# Minibinder design against a SAS-6 N-terminal domain

The chemical problem at this site was how to cover a surface on which nonpolar side chains lay among acids, bases and exposed backbone groups. Burying the first generally helps a complex, while burying the others without a partner carries a cost. The target was a eukaryotic spindle assembly abnormal protein 6 (SAS-6) N-terminal domain-containing protein, and the binder was a helical miniprotein of 76 residues. All structures and outcomes here are computed predictions, and none was checked by experiment.

Target sequence: MFNNGINGNTDELLDPSLNEGHRIVYDREIPLELRVMGSSCPPPPPPPVDVGTLEAIRCKVMILGENENSFKHCRVELTSENDIFFHYTHSLDEMQFREVQEEQKLMIEFSEYVNVFIKMCNSCIAEPHAFLGVLVMTRDGTARLDFVQNMEYKFIELLSAEFIASPEEIIKQQITYR

Starting binder sequence: SLKKEVIEEFSKASTWEELIEVADKYPIKITYEDVYEVFYERHGGDEEAAAFDAYINLLLINFAAKQAEKKRRRRN

In silico complex, binder last:
């Protein structure tokens, strides 16, 4: 069954991703490993018996500001063609970034954050053996996206971002628009 | 064996396009155990390193196979 794009594909329509004056600076499908962890489930078996799956996930990165180097707020939205109810949002301002920077010992400033995030996404596309994005979702609606680099002897965690399942109202708006 | 040769070809691919091309050329089922055996030998019997690499490579192989199957359906 095909119906991808009998078109009304104009982006100036009421795209909920543009709410509150944000504008999109990146919009691509990226490969993410999706994992679900729930308090009602037993722990997953240790590798090698439990292998996750990669899925193509649409990643939109948006800013409130002049450009990717100068902004007050950024937002990242994850959606899936295979599950119309899949919608996760990451939001960050400079104060929140300071906490992330300190916790993760990041060697970058807030003004660099959006470009670094986009670089991680593009690396997962361009160099799939070297870079992996893993989204770990919980039943309470939280998720953590980890970007890792495969060094031949170990994974190195490069960046982690906290996501929240988007409110039902936002999901309904996105479904209507799509 | 053919599976070992195909797994090694996947491990040499550097892009999704190359991975998908390998999957399209060799539409065979590859299991975790198939991949683990290759990396166990490559790592000189290091089980932890073999499991790590087998996990990553199987993720890529399975996704490439899905994309290659999608591509074949569109051609037909």
């Amino acid at each position: 069954m095909f119906n991808n794009g009998i078109n009304g594909n104009t982006d100036e329509l009421l795209d909920p991703s543009l709410n509150e004056g944000h504008r999109i600076v990146y919009d691509r499908e990226i490969p993410l490993e999706l994992r679900v962890m729930g308090s009602s489930c037993p722990p997953p078996p240790p590798p090698p018996v439990d292998v996750g799956t990669l899925e193509a996930i649409r990643c939109k990165v948006m800013i409130l500001g002049e450009n990717e180097n100068s902004f007050k707020h950024c937002r990242v939205e994850l959606t899936s063609e295979n599950d119309i109810f899949f919608h996760y949002t990451h939001s960050l301002d400079e104060m929140q970034f300071r906490e992330v920077q300190e916790e993760q010992k990041l060697m970058i400033e807030f003004s660099e954050y959006v470009n670094v995030f986009i670089k991680m996404c593009n690396s997962c596309i361009a160099e799939p053996h070297a870079f992996l994005g893993v989204l770990v979702m919980t039943r309470d609606g939280t998720a953590r996206l980890d970007f890792v680099q495969n060094m031949e002897y170990k994974f190195i965690e490069l960046l982690s971002a906290e996501f929240i399942a988007s409110p039902e109202e936002i999901i309904k708006q996105q479904i209507t628009y799509r | 064996s053919l599976k070992k040769e195909v797994i090694e070809e996947f491990s040499k691919a550097s892009t999704w396009e190359e991975l998908i091309e390998v999957a399209d050329k060799y539409p065979i089922k590859i299991t975790y155990e198939d991949v683990y055996e290759v990396f166990y030998e490559r790592h000189g019997g290091d089980e932890e390193a073999a499991a790590f690499d087998a996990y990553i490579n199987l993720l890529l192989i399975n996704f490439a196979a899905k994309q290659a199957e999608k591509k074949r359906r569109r051609r037909n």

At the start, the binder's fourth helix lay across target strands carrying E33, L54, L132 and F155. Its second helix and the preceding loop met the target around P128 and H129. Each candidate edited the working design, the best binder up to that point, and was compared with it.

Candidate 1. The edits Y to F at position 55 and F to N at position 63 had a strongly negative predicted effect. Binder Y55 had hydrogen bonded to target E33 and R35 and rested on V51, while binder F63 had covered target L54, E55 and A56. The candidate could not be placed reliably on the target, so its contacts were unknown. Losing the hydroxyl, losing the nonpolar ring, or both could have been responsible. The edits were dropped.

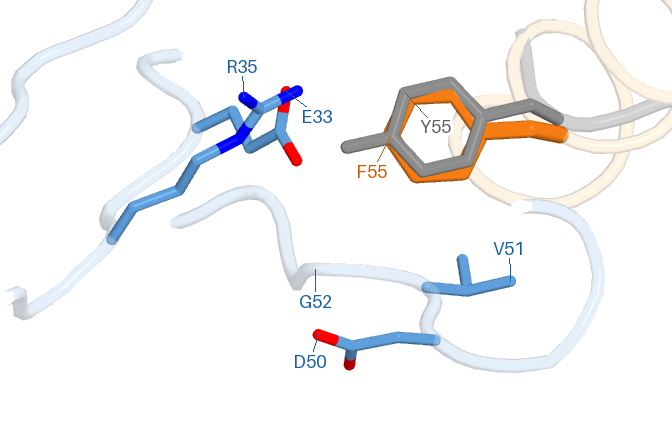
Y to F at position 55, laid onto the earlier design's pose near target E33, R35 and V51, with the old side chain gray, the new one orange and target residues blue. Only one of the repeated predictions is pictured each time, with dashes for its possible hydrogen bonds; the description keeps to bonds found in a majority of the models.

Candidate 2. With L to Y at position 60 and R to I at position 74, the predicted effect was strongly negative. Binder L60 had sat against target P128 and H129. Tyrosine kept those contacts, reached target L54 and hydrogen bonded to the P128 backbone, while position 74 had no lasting contact in either form. The contacts did not explain the result, and neither edit was kept.

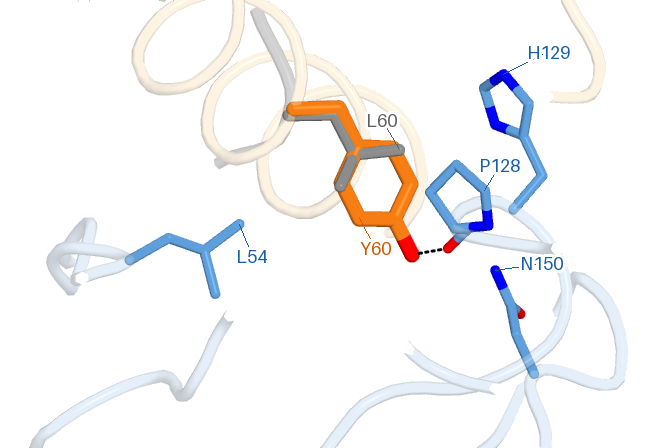
L to Y at position 60, with target L54, P128, H129 and N150.

Candidate 3. Changing F to Y at position 52 gave a negative predicted effect. Binder F52, in the fourth helix, had lain against target N150, K154 and F155. Tyrosine lay along target E152 through F155 instead, and binder Y55 gained a hydrogen bond to the target G52 backbone. The new hydroxyl had no evident partner, so it may have paid for shedding water without any return. F52 stayed.

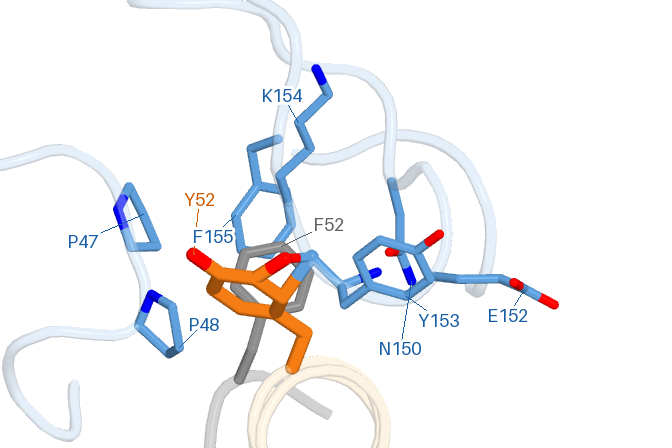
F to Y at position 52, with target N150 and E152 through F155.

Candidate 4. The predicted effect of F to Y at position 10 with D to N at position 53 was positive. Binder F10, in the first helix, had made a backbone hydrogen bond to target H129, which Y10 only grazed. Position 53 went from brushing target N150 to brushing E152. Binder F52 gained contact with E152, and binder L59 lost target L132. Removing a negative charge near a target glutamate plausibly helped, but the edits were not tested apart. Both entered the working design.

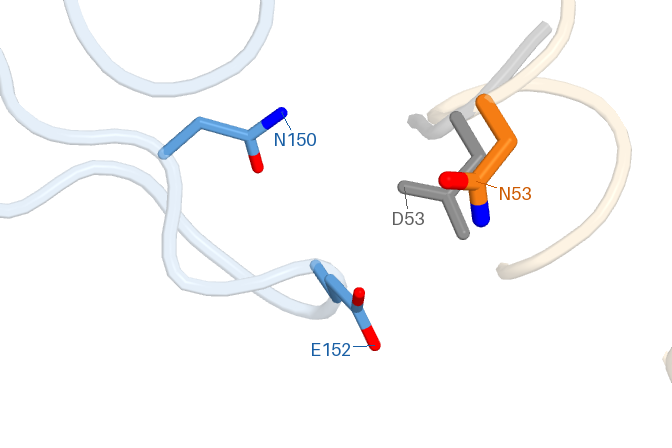
D to N at position 53, with target N150 and E152.

Candidate 5. For I to Y at position 56, the predicted effect was positive. Binder I56 had packed only against target F155. Tyrosine kept that contact, extended to target P128, H129, L132 and N150, and hydrogen bonded to the P128 backbone. The longer ring apparently bridged the target's P128 loop and the F155 strand, with a partner available for its polar tip. Y56 was carried forward.

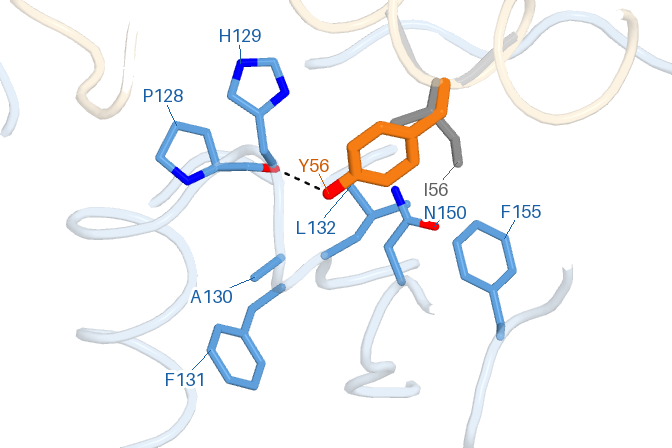
I to Y at position 56, with target P128 through L132, N150 and F155.

Candidate 6. Replacing F with M at position 52 had a negative predicted effect. Methionine touched the same target stretch as phenylalanine, E152 through F155, but binder Y56 lost its packing against target P128. A flexible chain may have fitted the aromatic target residues Y153 and F155 less well than a rigid ring. The edit was discarded.

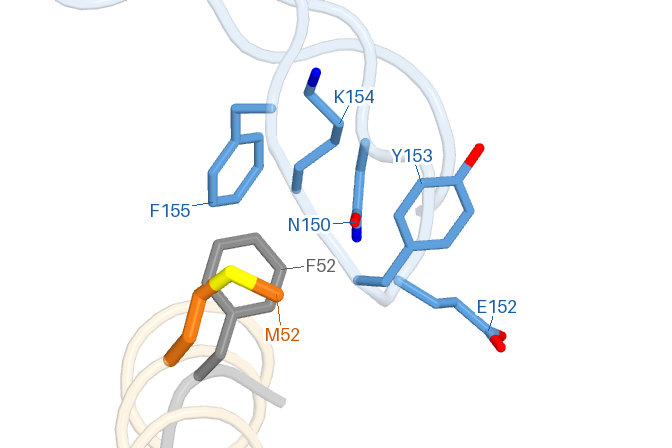
F to M at position 52, with target E152 through F155.

Candidate 7. S to E at position 14 and K to Q at position 70 were together neutral in predicted effect. Binder position 14, in a loop, only skimmed the target near A126 and P128 before and after. Binder K70 had been in faint contact with target E81, and glutamine made no persistent contact. Such peripheral residues probably had little to lose, and the working design was unchanged.

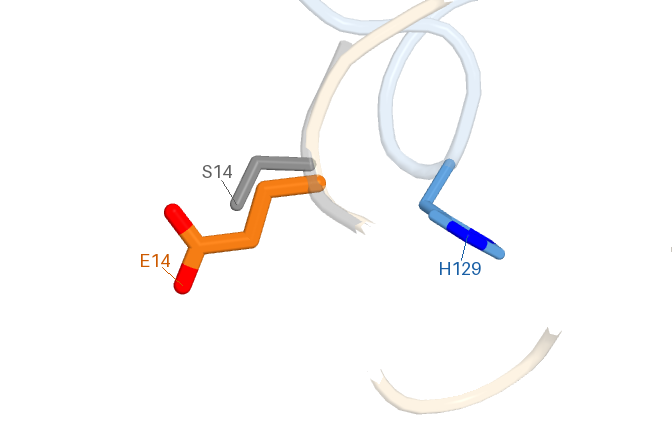
S to E at position 14, with target H129.

Candidate 8. A strongly negative predicted effect followed F to I at position 52 with N to H at position 53. Isoleucine gave up the ring's packing along target E152 through F155 and merely grazed F155. Binder N53 by now hydrogen bonded to the target E152 backbone, and histidine kept that bond and added packing. Binder K70 gained a salt bridge to target E81, but binder Y56 lost its hold on target P128 and H129. The damage thus seemed to spread along the helix, though neither edit could be blamed alone. Both were dropped.

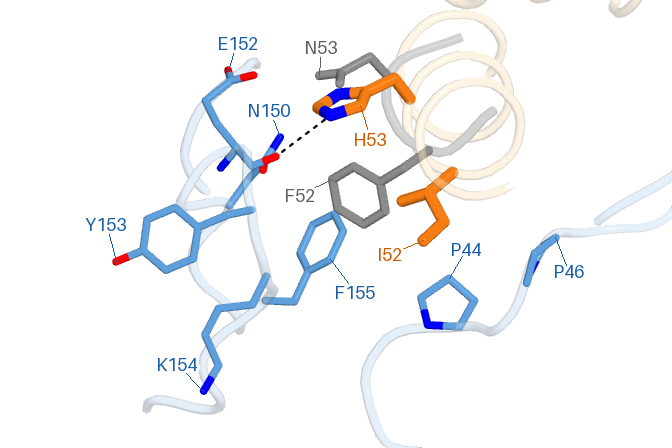
F to I at position 52 and N to H at position 53, with target N150 and E152 through F155.

Candidate 9. Combining W to F at position 16 with Y to V at position 56 gave a neutral predicted effect. In the binder's second helix, F16 covered the same target residues as tryptophan: F2, P31, L54, I125 and P128. Valine kept only target F155. Binder N57 gained a hydrogen bond to target H129 as binder Y10 lost one, and binder L59 traded target G52 for L132. These shifts or the smaller residue at 16 may have offset the loss of Y56, whose reach was evidently not essential in every setting. Neither edit was adopted.

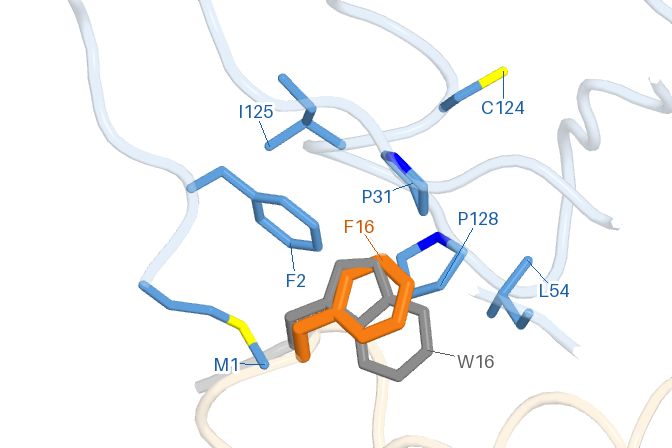
W to F at position 16, with target F2, P31, L54, I125 and P128.

Candidate 10. L to Q at position 19 with F to I at position 52 produced a negative predicted effect. Binder position 19, in the second helix, exchanged packing on target P128 for a hydrogen bond to H129. Isoleucine at 52 retained only target F155. The result matched the other replacements of F52, although the glutamine may have contributed. The pair was not kept.

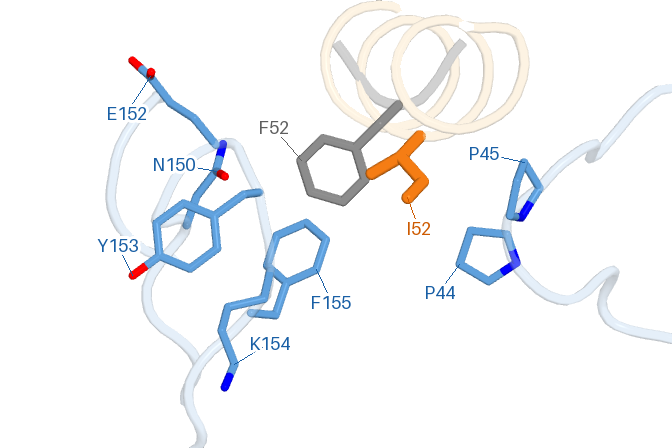
F to I at position 52, with target E152 through F155.

Candidate 11. The predicted effect was negative for Y to L at position 56. Leucine packed only against target N150, losing the backbone hydrogen bond to P128 and the contacts with P128, H129, L132 and F155. It was probably too short to bridge the site, and unlike valine it came with no second edit that might compensate. Y56 remained.

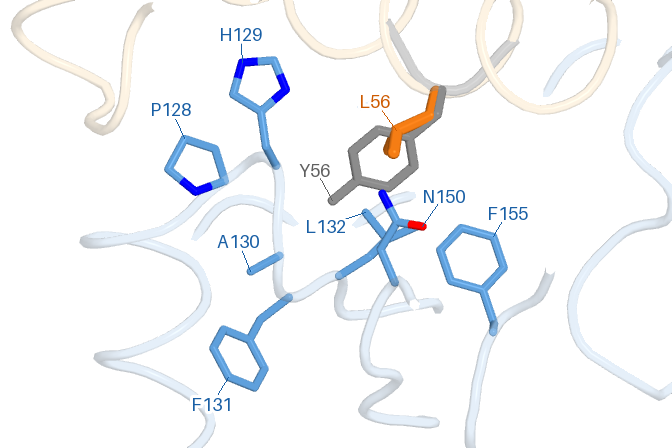
Y to L at position 56, with target P128 through L132, N150 and F155.

Candidate 12. The edits W to L at position 16 and Y to R at position 55 had a positive predicted effect. Binder L16 gave up target F2 and L54, kept P31, I125 and P128, and formed a backbone-to-backbone hydrogen bond with I125. Binder Y55 had hydrogen bonded to target E33 and the G52 backbone and packed on E33 and V51. Arginine replaced these with a salt bridge to E33, despite lying near the like-charged target R35. Binder K70 also paired with target E81. Either closer backbone approach or better charge pairing could have explained the gain, and both edits joined the working design.

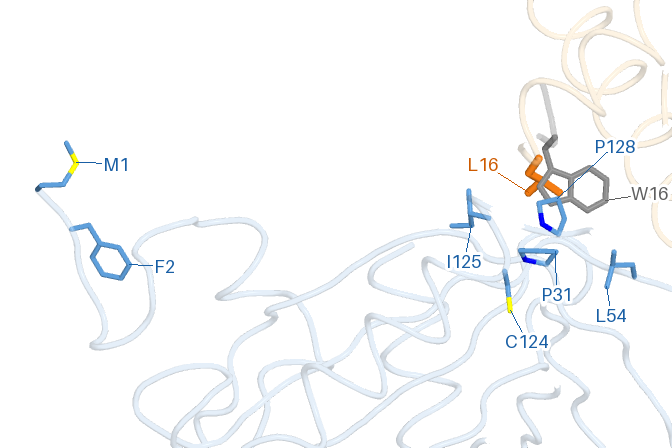
W to L at position 16, with target F2, P31, L54, I125 and P128.

Candidate 13. T to S at position 15 made no appreciable predicted difference. In this binder loop, threonine had brushed target I125, A126 and P128, while serine settled against A126. The missing methyl group seemed unimportant, and T15 stayed.

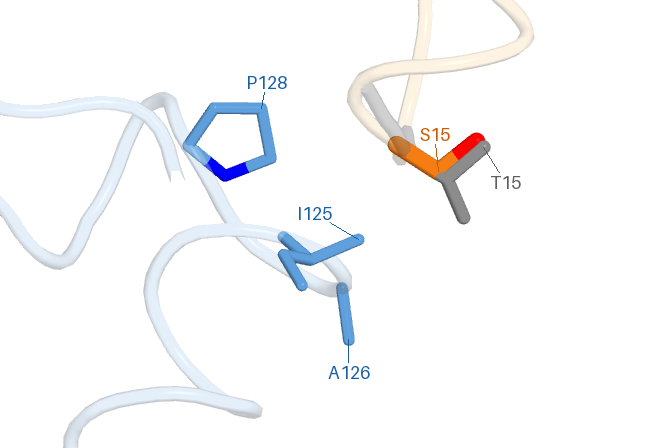
T to S at position 15, with target I125, A126 and P128.

Candidate 14. With L to I at position 59, the predicted effect was neutral. Binder L59 had touched target E33, V51 through L54, and L132, whereas isoleucine kept only G52 and L132. The contacts did not show why this smaller footprint cost so little. L59 was retained.

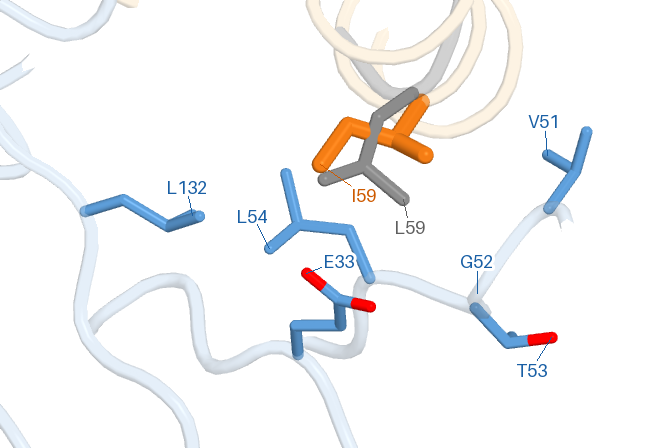
L to I at position 59, with target E33, V51 through L54, and L132.

Candidate 15. Making the edit L to I at both positions 19 and 58 was neutral in predicted effect. Binder I19 kept target P128 and added H129, while I58 lost the leucine's contact with target V51. These changes may have been minor or may have cancelled. Both leucines stayed.

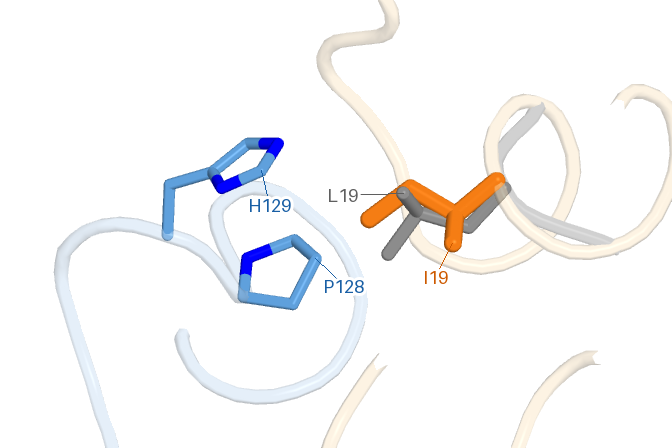
L to I at position 19, with target P128 and H129.

Candidate 16. N to D at position 57 with K to E at position 66 had a neutral predicted effect. Binder position 57 only grazed target H129 either way. Binder K66 had a salt bridge to target E55 and a hydrogen bond to the L54 backbone, and glutamate lost both, while binder N53 gained packing on target E152. The lysine's bonds may have been worth little in competition with water. The edits were not carried forward.

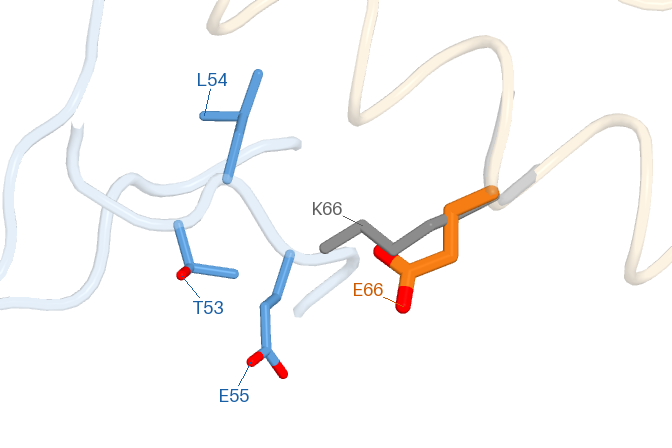
K to E at position 66, with target T53, L54 and E55.

The best design overall was candidate 12, which carried Y10, L16, N53, R55 and Y56 as its changes from the start. It was predicted to be far better than the starting binder, with a confidently modelled interface.

Final binder sequence: SLKKEVIEEYSKASTLEELIEVADKYPIKITYEDVYEVFYERHGGDEEAAAFNARYNLLLINFAAKQAEKKRRRRN

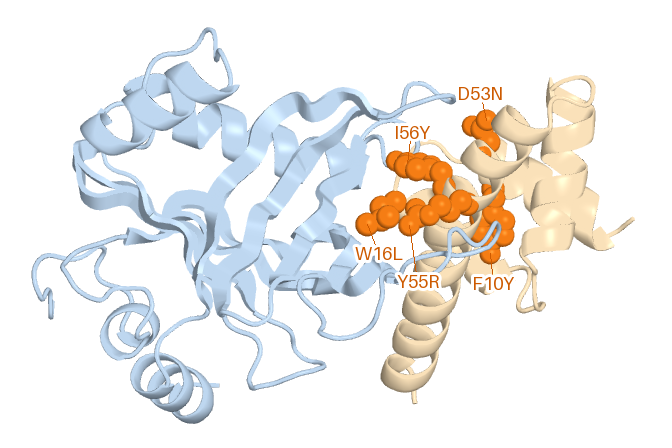
The whole final complex, with the target pale blue, the binder pale orange and side chains that differ from the start as orange spheres.

## What the target wanted from a binder

The predictions favored an interface carried by the binder's fourth helix, with the clearest preferences at two aromatic positions. Phenylalanine suited position 52, against target E152 through F155. Tyrosine suited position 56, reaching from target F155 to P128 and hydrogen bonding to the P128 and F131 backbones in the final model. Nonpolar binder L59, L60 and F63 covered the neighbouring target surface around L54, P128 and L132, with isoleucine tolerated at 59.

Binder L16 against target P31, I125 and P128 was favored together with R55 facing target E33. Neutral N53 beside target E152 was favored together with Y10. Neither pair was separated. The predictions were more tolerant at binder positions 14, 15, 57, 58, 66 and 70, even though K66 and K70 formed salt bridges in the final model.

The predictions argued against tyrosine, methionine and probably isoleucine at 52, and against leucine at 56. They also disfavored F55 with N63, and Y60 with I74. Added contacts did not reliably mean a better predicted design; the fit of each side chain to its own patch appeared to matter more.